Researcher: This site poses a mixed chemical problem: acidic side chains lie among greasy ones on a helix, beside an exposed strand edge and some positive charge. How does a nanobody satisfy all of that? The target is a DUF4283 domain-containing protein from Chenopodium quinoa, possibly just one domain of it.

Target sequence: MVFKQTPMWVRLLDVPLKKRSLEVMYDVGEFLGGFIEADESDPLGWRDSLRIKILVDINKPLRRGLFLAMGKNQSRWVDINYERLADF

Starting nanobody: EVQLVESGGGLVQPGGSLRLSCAASGFSISSYAMAWFRQAPGKEREFVAESYSANIFRYGASVVGRFTMSRDDSKNTVYLQMNSLRAEDTAVYYCAARLRRSRSGEFQYWGQGTLVTVSS

Modeller: The structures and binding effects here are model predictions, and experiments might show otherwise. Numbering is sequential along each chain, with no antibody scheme. The starting nanobody mostly uses CDR2. Its Y52, S53, N55 and I56 face the target's helix around D27 and F31, while its N55 and F57 make backbone hydrogen bonds to the target's strand at A69 and F67.

Researcher: With that as the parent sequence, how does a candidate with Y52W, R58S and Y59H in CDR2 fare?

Modeller: It ranks far lower. W52 still meets the target's E30 and F31, and H59 its F67, but little S58 loses the arginine's contact with F31. The binder's R101 also loses its hydrogen bond to the target's Y26. Lost packing may outweigh removing a positive charge near the target's R63.

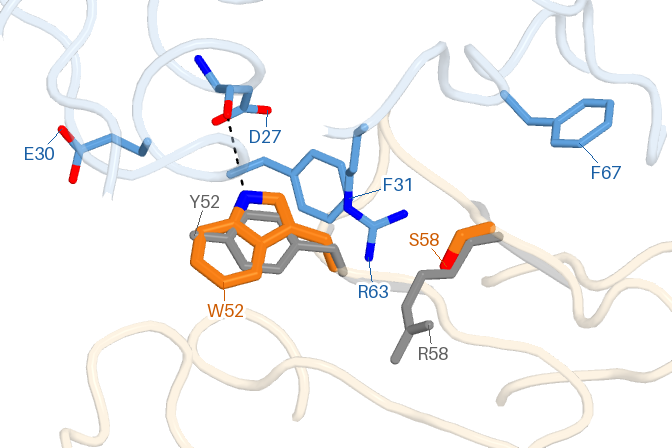
Y52W and R58S near E30, F31 and R63, with old side chains gray, new ones orange and target residues blue. In every panel, a dashed line is a polar contact in that particular model; only those that persist from model to model count as bonds in the text.

Researcher: What about S53Y with F57E?

Modeller: Expect a much weaker binder, with no reliable placement on the target. In the parent sequence, S53 hydrogen-bonds to the target's D27 and F57 rests against its A69. Tyrosine may crowd the first spot, and glutamate brings charge to the nonpolar second.

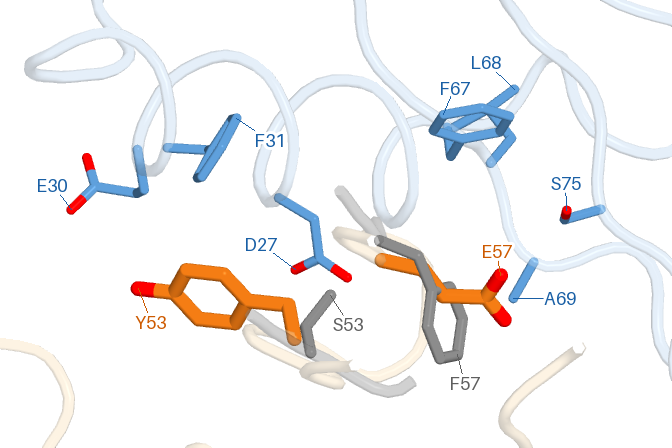
F57E and S53Y near the target's D27, F67 and A69.

Researcher: And I56V, with R101A in CDR3?

Modeller: This candidate ranks higher and becomes the parent sequence. V56 keeps isoleucine's contacts with the target's D27, V28, F31 and L66, and the binder's N55 gains contact with V24. A101 gives up the bond to Y26, which therefore seems dispensable. A smaller residue at 56 may let the loop settle, but neither swap is isolated.

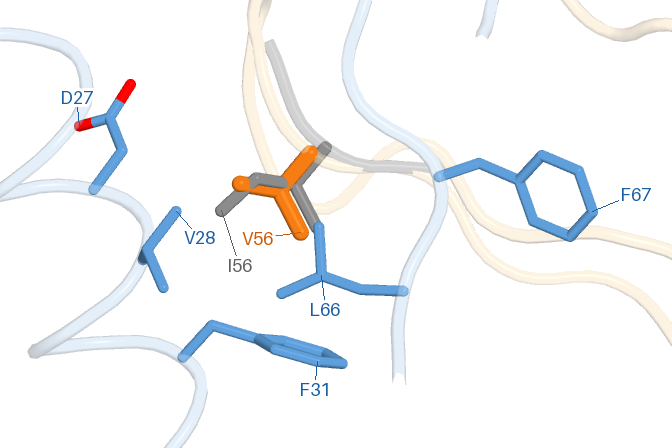
I56V beside the target's D27, V28, F31 and L66.

Researcher: How do Y52E, S53R and Y59I compare?

Modeller: They are expected to hurt badly, and the binding position becomes uncertain. Y52 lies against the target's E30 and F31, bonding to the E30 backbone, so glutamate probably trades useful packing for repulsion. Arginine could in principle pair with the target's D27, but may be too long for serine's place. Isoleucine also removes the ring that meets F67.

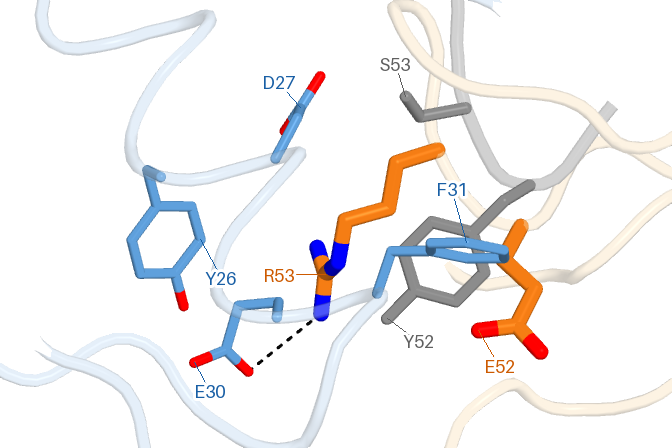
S53R and Y52E near the target's D27, E30 and F31.

Researcher: Suppose the swaps are N55F and, in CDR3, R103Y.

Modeller: That ranks much lower. F55 keeps the backbone bond to the target's A69, but can only lean against E23 and D27, where asparagine forms hydrogen bonds. Position 103 has no lasting target contact either way, so those lost bonds are the likelier cause.

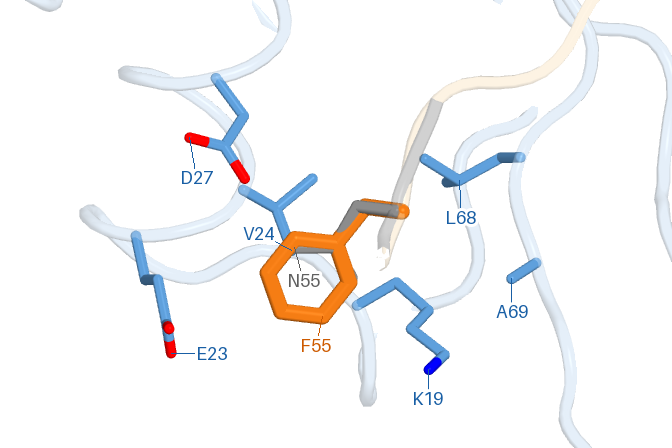
N55F among the target's E23, V24, D27 and A69.

Researcher: What happens with E50I, Y52L and R58Y, all in CDR2?

Modeller: The candidate is expected to be a far weaker binder, and has no trustworthy pose. All three original residues touch the target's F31, E50 only lightly. Losing the ring at 52 may matter, though the swaps cannot be separated.

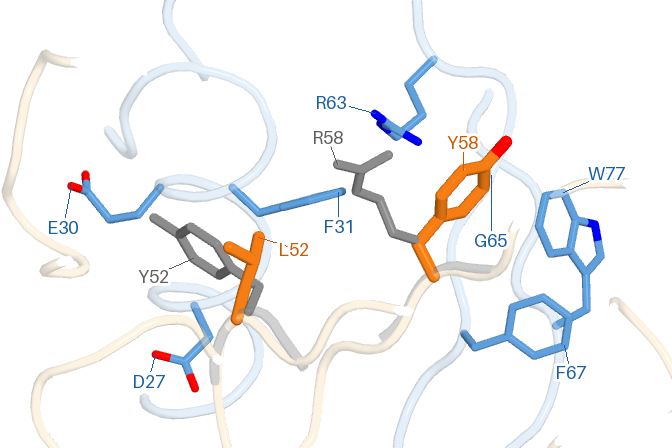
R58Y and Y52L, laid onto the parent sequence's pose, near the target's E30, F31 and R63.

Researcher: And Y52K with F57V?

Modeller: It ranks far lower. K52 reaches the target's F31 but loses E30, despite their opposite charges. V57 preserves the backbone bond to F67 and the contact with A69. The binder's N55 gains bonds while its V56 loses L66, suggesting a shifted loop that misses the ring at 52.

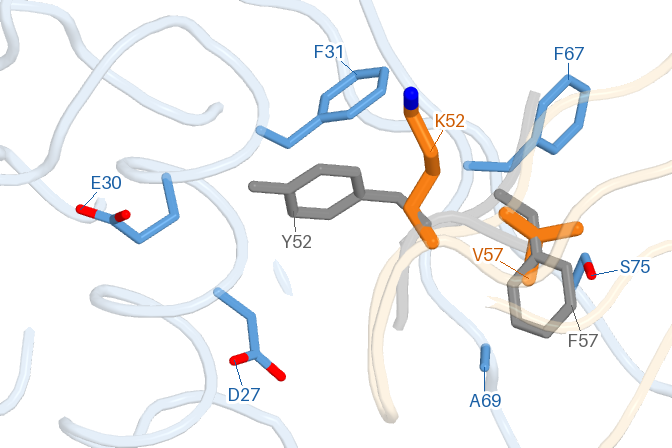
F57V and Y52K near the target's E30, F31, F67 and A69.

Researcher: What do S53K, N55D and V56N do?

Modeller: They are expected to hurt greatly, leaving no dependable pose. Aspartate puts negative charge where N55 bonds to the target's acidic E23 and D27. Asparagine is a polar substitute for valine against V28, F31 and L66, and lysine replaces the compact serine at D27. Any of these could contribute.

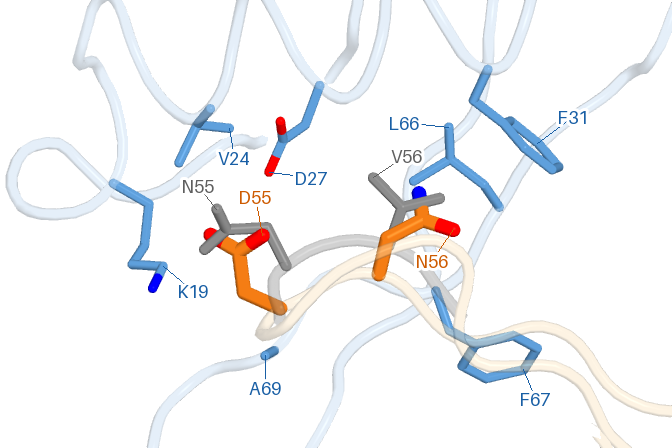
N55D and V56N, laid onto the parent sequence's pose, near the target's D27, F31 and L66.

Researcher: How about Y52F, F57L and R58W?

Modeller: This is expected to be a stronger binder, and it becomes the parent sequence. R58 meets the target's F31 but puts like charge near R63, whereas neutral W58 spreads across F31, R63, L66 and W77. L57 keeps its backbone bond and adds side-chain contact with F67. F52 retains E30 and F31 without tyrosine's hydrogen bond, and the binder's N55 gains a bond to K19. Tryptophan offers the most visible explanation, but the gain belongs to the set.

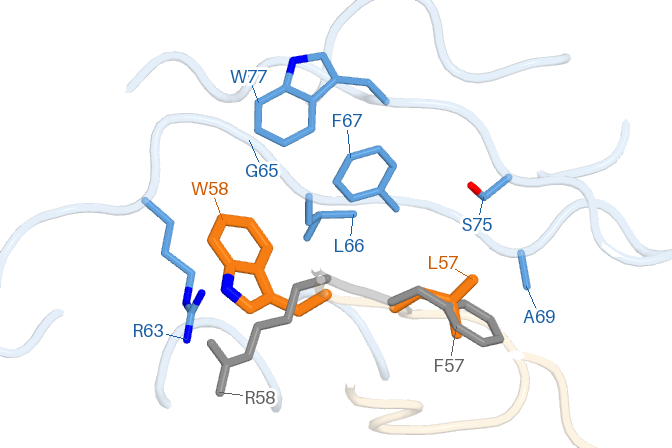
R58W and F57L near the target's R63, L66, F67 and W77.

Researcher: From there, what about F52I and W58K?

Modeller: The pair ranks far lower. I52 holds the target's F31 but loses E30. K58 gives up L66 and W77 and brings positive charge back beside R63. Smaller aromatic coverage and renewed repulsion plausibly add up, and the binder's N55 also loses its bond to E23.

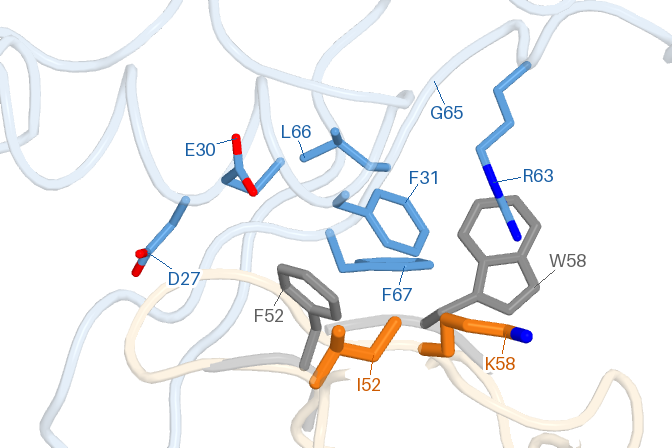
W58K and F52I near the target's E30, F31, R63 and L66.

Researcher: And N55L with W58R?

Modeller: Those swaps are expected to hurt. L55 fits against the helix and keeps the backbone bond to A69, but cannot hydrogen-bond to the target's K19, E23 or D27. R58 loses L66 and W77 and faces R63 with like charge. Both changes probably cost something.

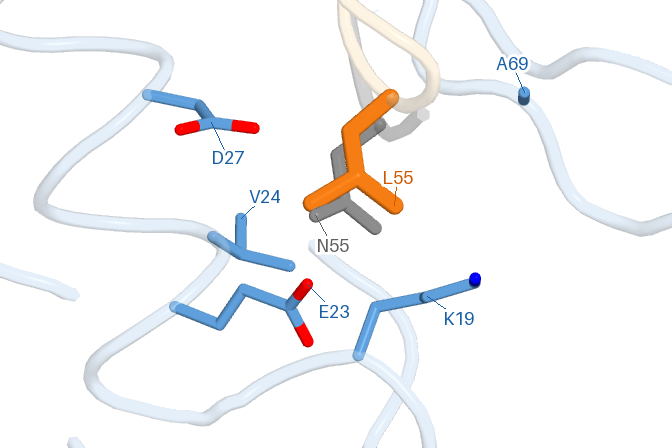
N55L beside the target's K19, E23, V24 and D27.

Researcher: How does N55M with Y59H come out?

Modeller: It ranks much lower. M55 keeps only the target's V24 and the A69 backbone bond, again sacrificing asparagine's polar contacts. H59 still touches F67, as tyrosine does. The contacts don't explain why this drop exceeds the previous candidate's.

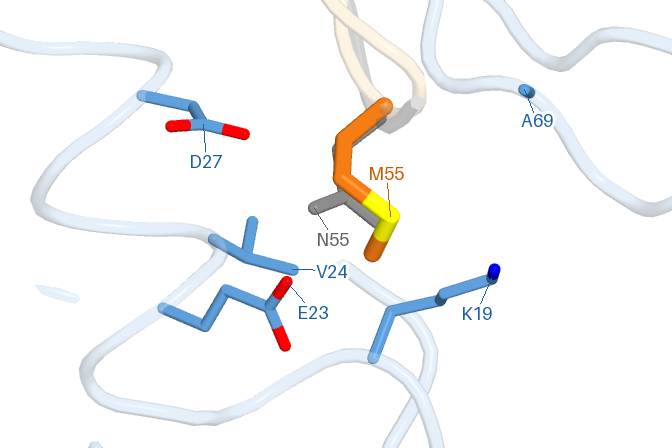
N55M near the target's K19, E23, V24 and D27.

Researcher: What about S53L and N55D?

Modeller: A far weaker binder is expected, with no settled placement. Both original side chains hydrogen-bond to the target's D27. Leucine cannot do that, and aspartate probably repels both D27 and E23, even with K19 nearby.

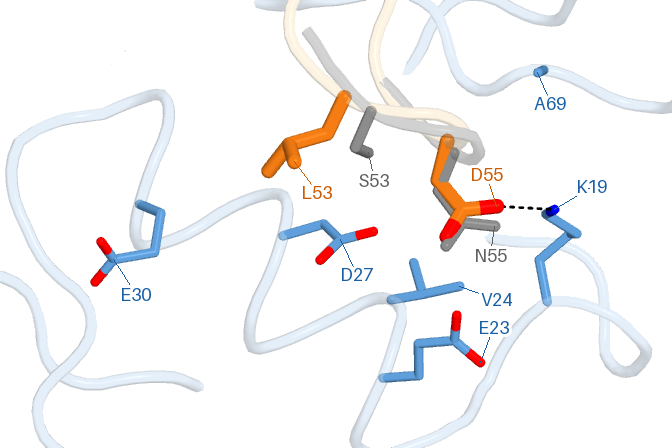
N55D and S53L near the target's K19, E23 and D27.

Researcher: And E50N with W58L?

Modeller: This candidate ranks far lower. L58 keeps the target's F31, R63 and L66 but falls short of W77, while N50 loses a marginal contact with F31. Leucine is uncharged, so avoiding repulsion may not be enough without tryptophan's breadth. E50 could also have a role these contacts don't show.

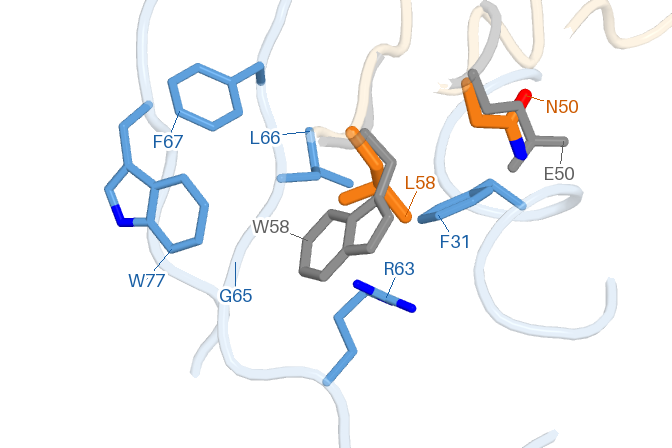
W58L and E50N near the target's F31, R63, L66 and W77.

Researcher: What is the effect of N55F, V56A and L57G?

Modeller: Together they are expected to hurt severely, and no convincing pose emerges. Besides removing asparagine's side-chain bonds, they strip away carbon that meets the target's V28, F31, F67 and A69. Glycine may also loosen the backbone that pairs with the target's strand.

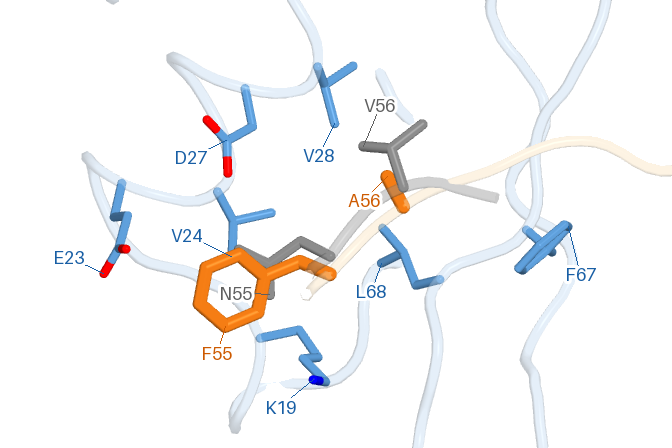
N55F and V56A near the target's E23, D27 and V28.

Researcher: How about S31T in CDR1, with N55L and A101P?

Modeller: It ranks lower. The binder's position 31 makes no consistent target contact before or after, and P101 only grazes the target's E30. L55 again forfeits the bonds to K19, E23 and D27. Since W58 stays here, this adds to the case for asparagine at 55.

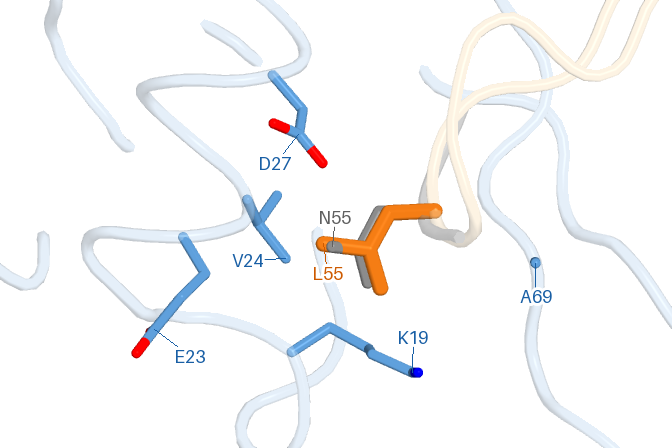
N55L near the target's K19, E23, D27 and A69.

Researcher: And F52S, L57F and Y59N?

Modeller: That is expected to be a much weaker binder, and its placement is unresolved. Serine removes the ring against the target's E30 and F31, and asparagine removes the one against F67. The starting design accommodates F57, so the lost rings are the likelier trouble.

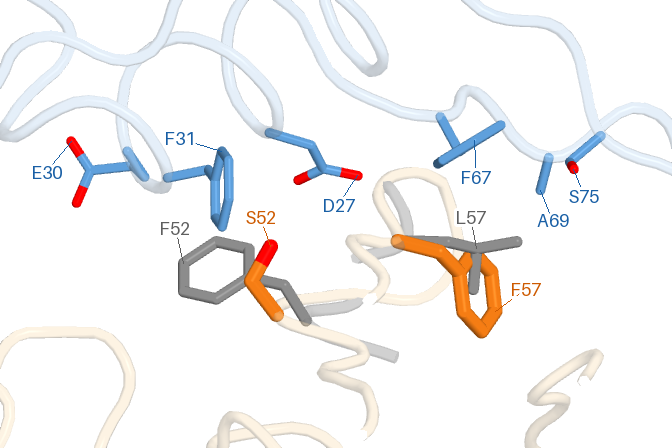
L57F and F52S near the target's E30, F31, F67 and A69.

Researcher: What about F52P, S53F and L57F?

Modeller: They rank far lower. P52 touches only the target's F31. F53 covers D27, E30 and F31 but lacks serine's hydrogen bond to D27, so a ring next door apparently cannot compensate. F57 keeps the backbone bond to F67 but loses leucine's packing there, and the binder's N55 loses its bond to E23.

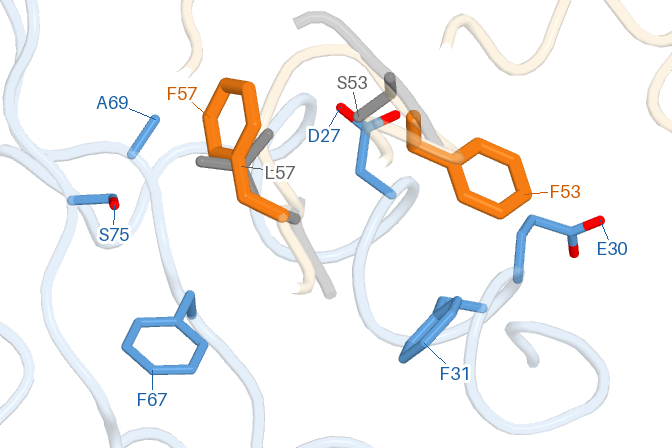
L57F and S53F near the target's D27, E30, F31 and F67.

Researcher: Which design comes out best overall?

Modeller: The one carrying Y52F, I56V, F57L, R58W and R101A. It ranks far higher than the start, and its predicted interface is confident.

Final nanobody: EVQLVESGGGLVQPGGSLRLSCAASGFSISSYAMAWFRQAPGKEREFVAESFSANVLWYGASVVGRFTMSRDDSKNTVYLQMNSLRAEDTAVYYCAARLRASRSGEFQYWGQGTLVTVSS

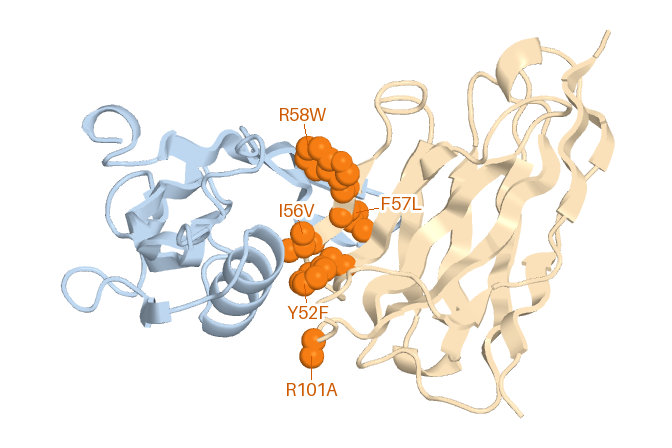
The whole final complex, with the target pale blue, the binder pale orange and side chains that differ from the start as orange spheres.

Researcher: So what does this target want from a binder?

Modeller: The predictions favor an interface carried by CDR2, though grouped swaps make each preference an inference. Facing the target's helix, they favor phenylalanine or tyrosine at binder position 52 against E30 and F31, a small serine at 53 bonding to D27, and asparagine at 55 bonding to K19, E23 and D27. A compact hydrophobic residue such as valine suits 56, against V28 and F31.

Along the target's strand, they favor backbone pairing from binder positions 55 and 57, with leucine at 57 and tyrosine at 59 against F67. Tryptophan at 58 spans the target's F31, R63, L66 and W77. They disfavor bulk at 53, greasy or acidic residues at 55, nonaromatic residues at 52, and small or positively charged side chains at 58.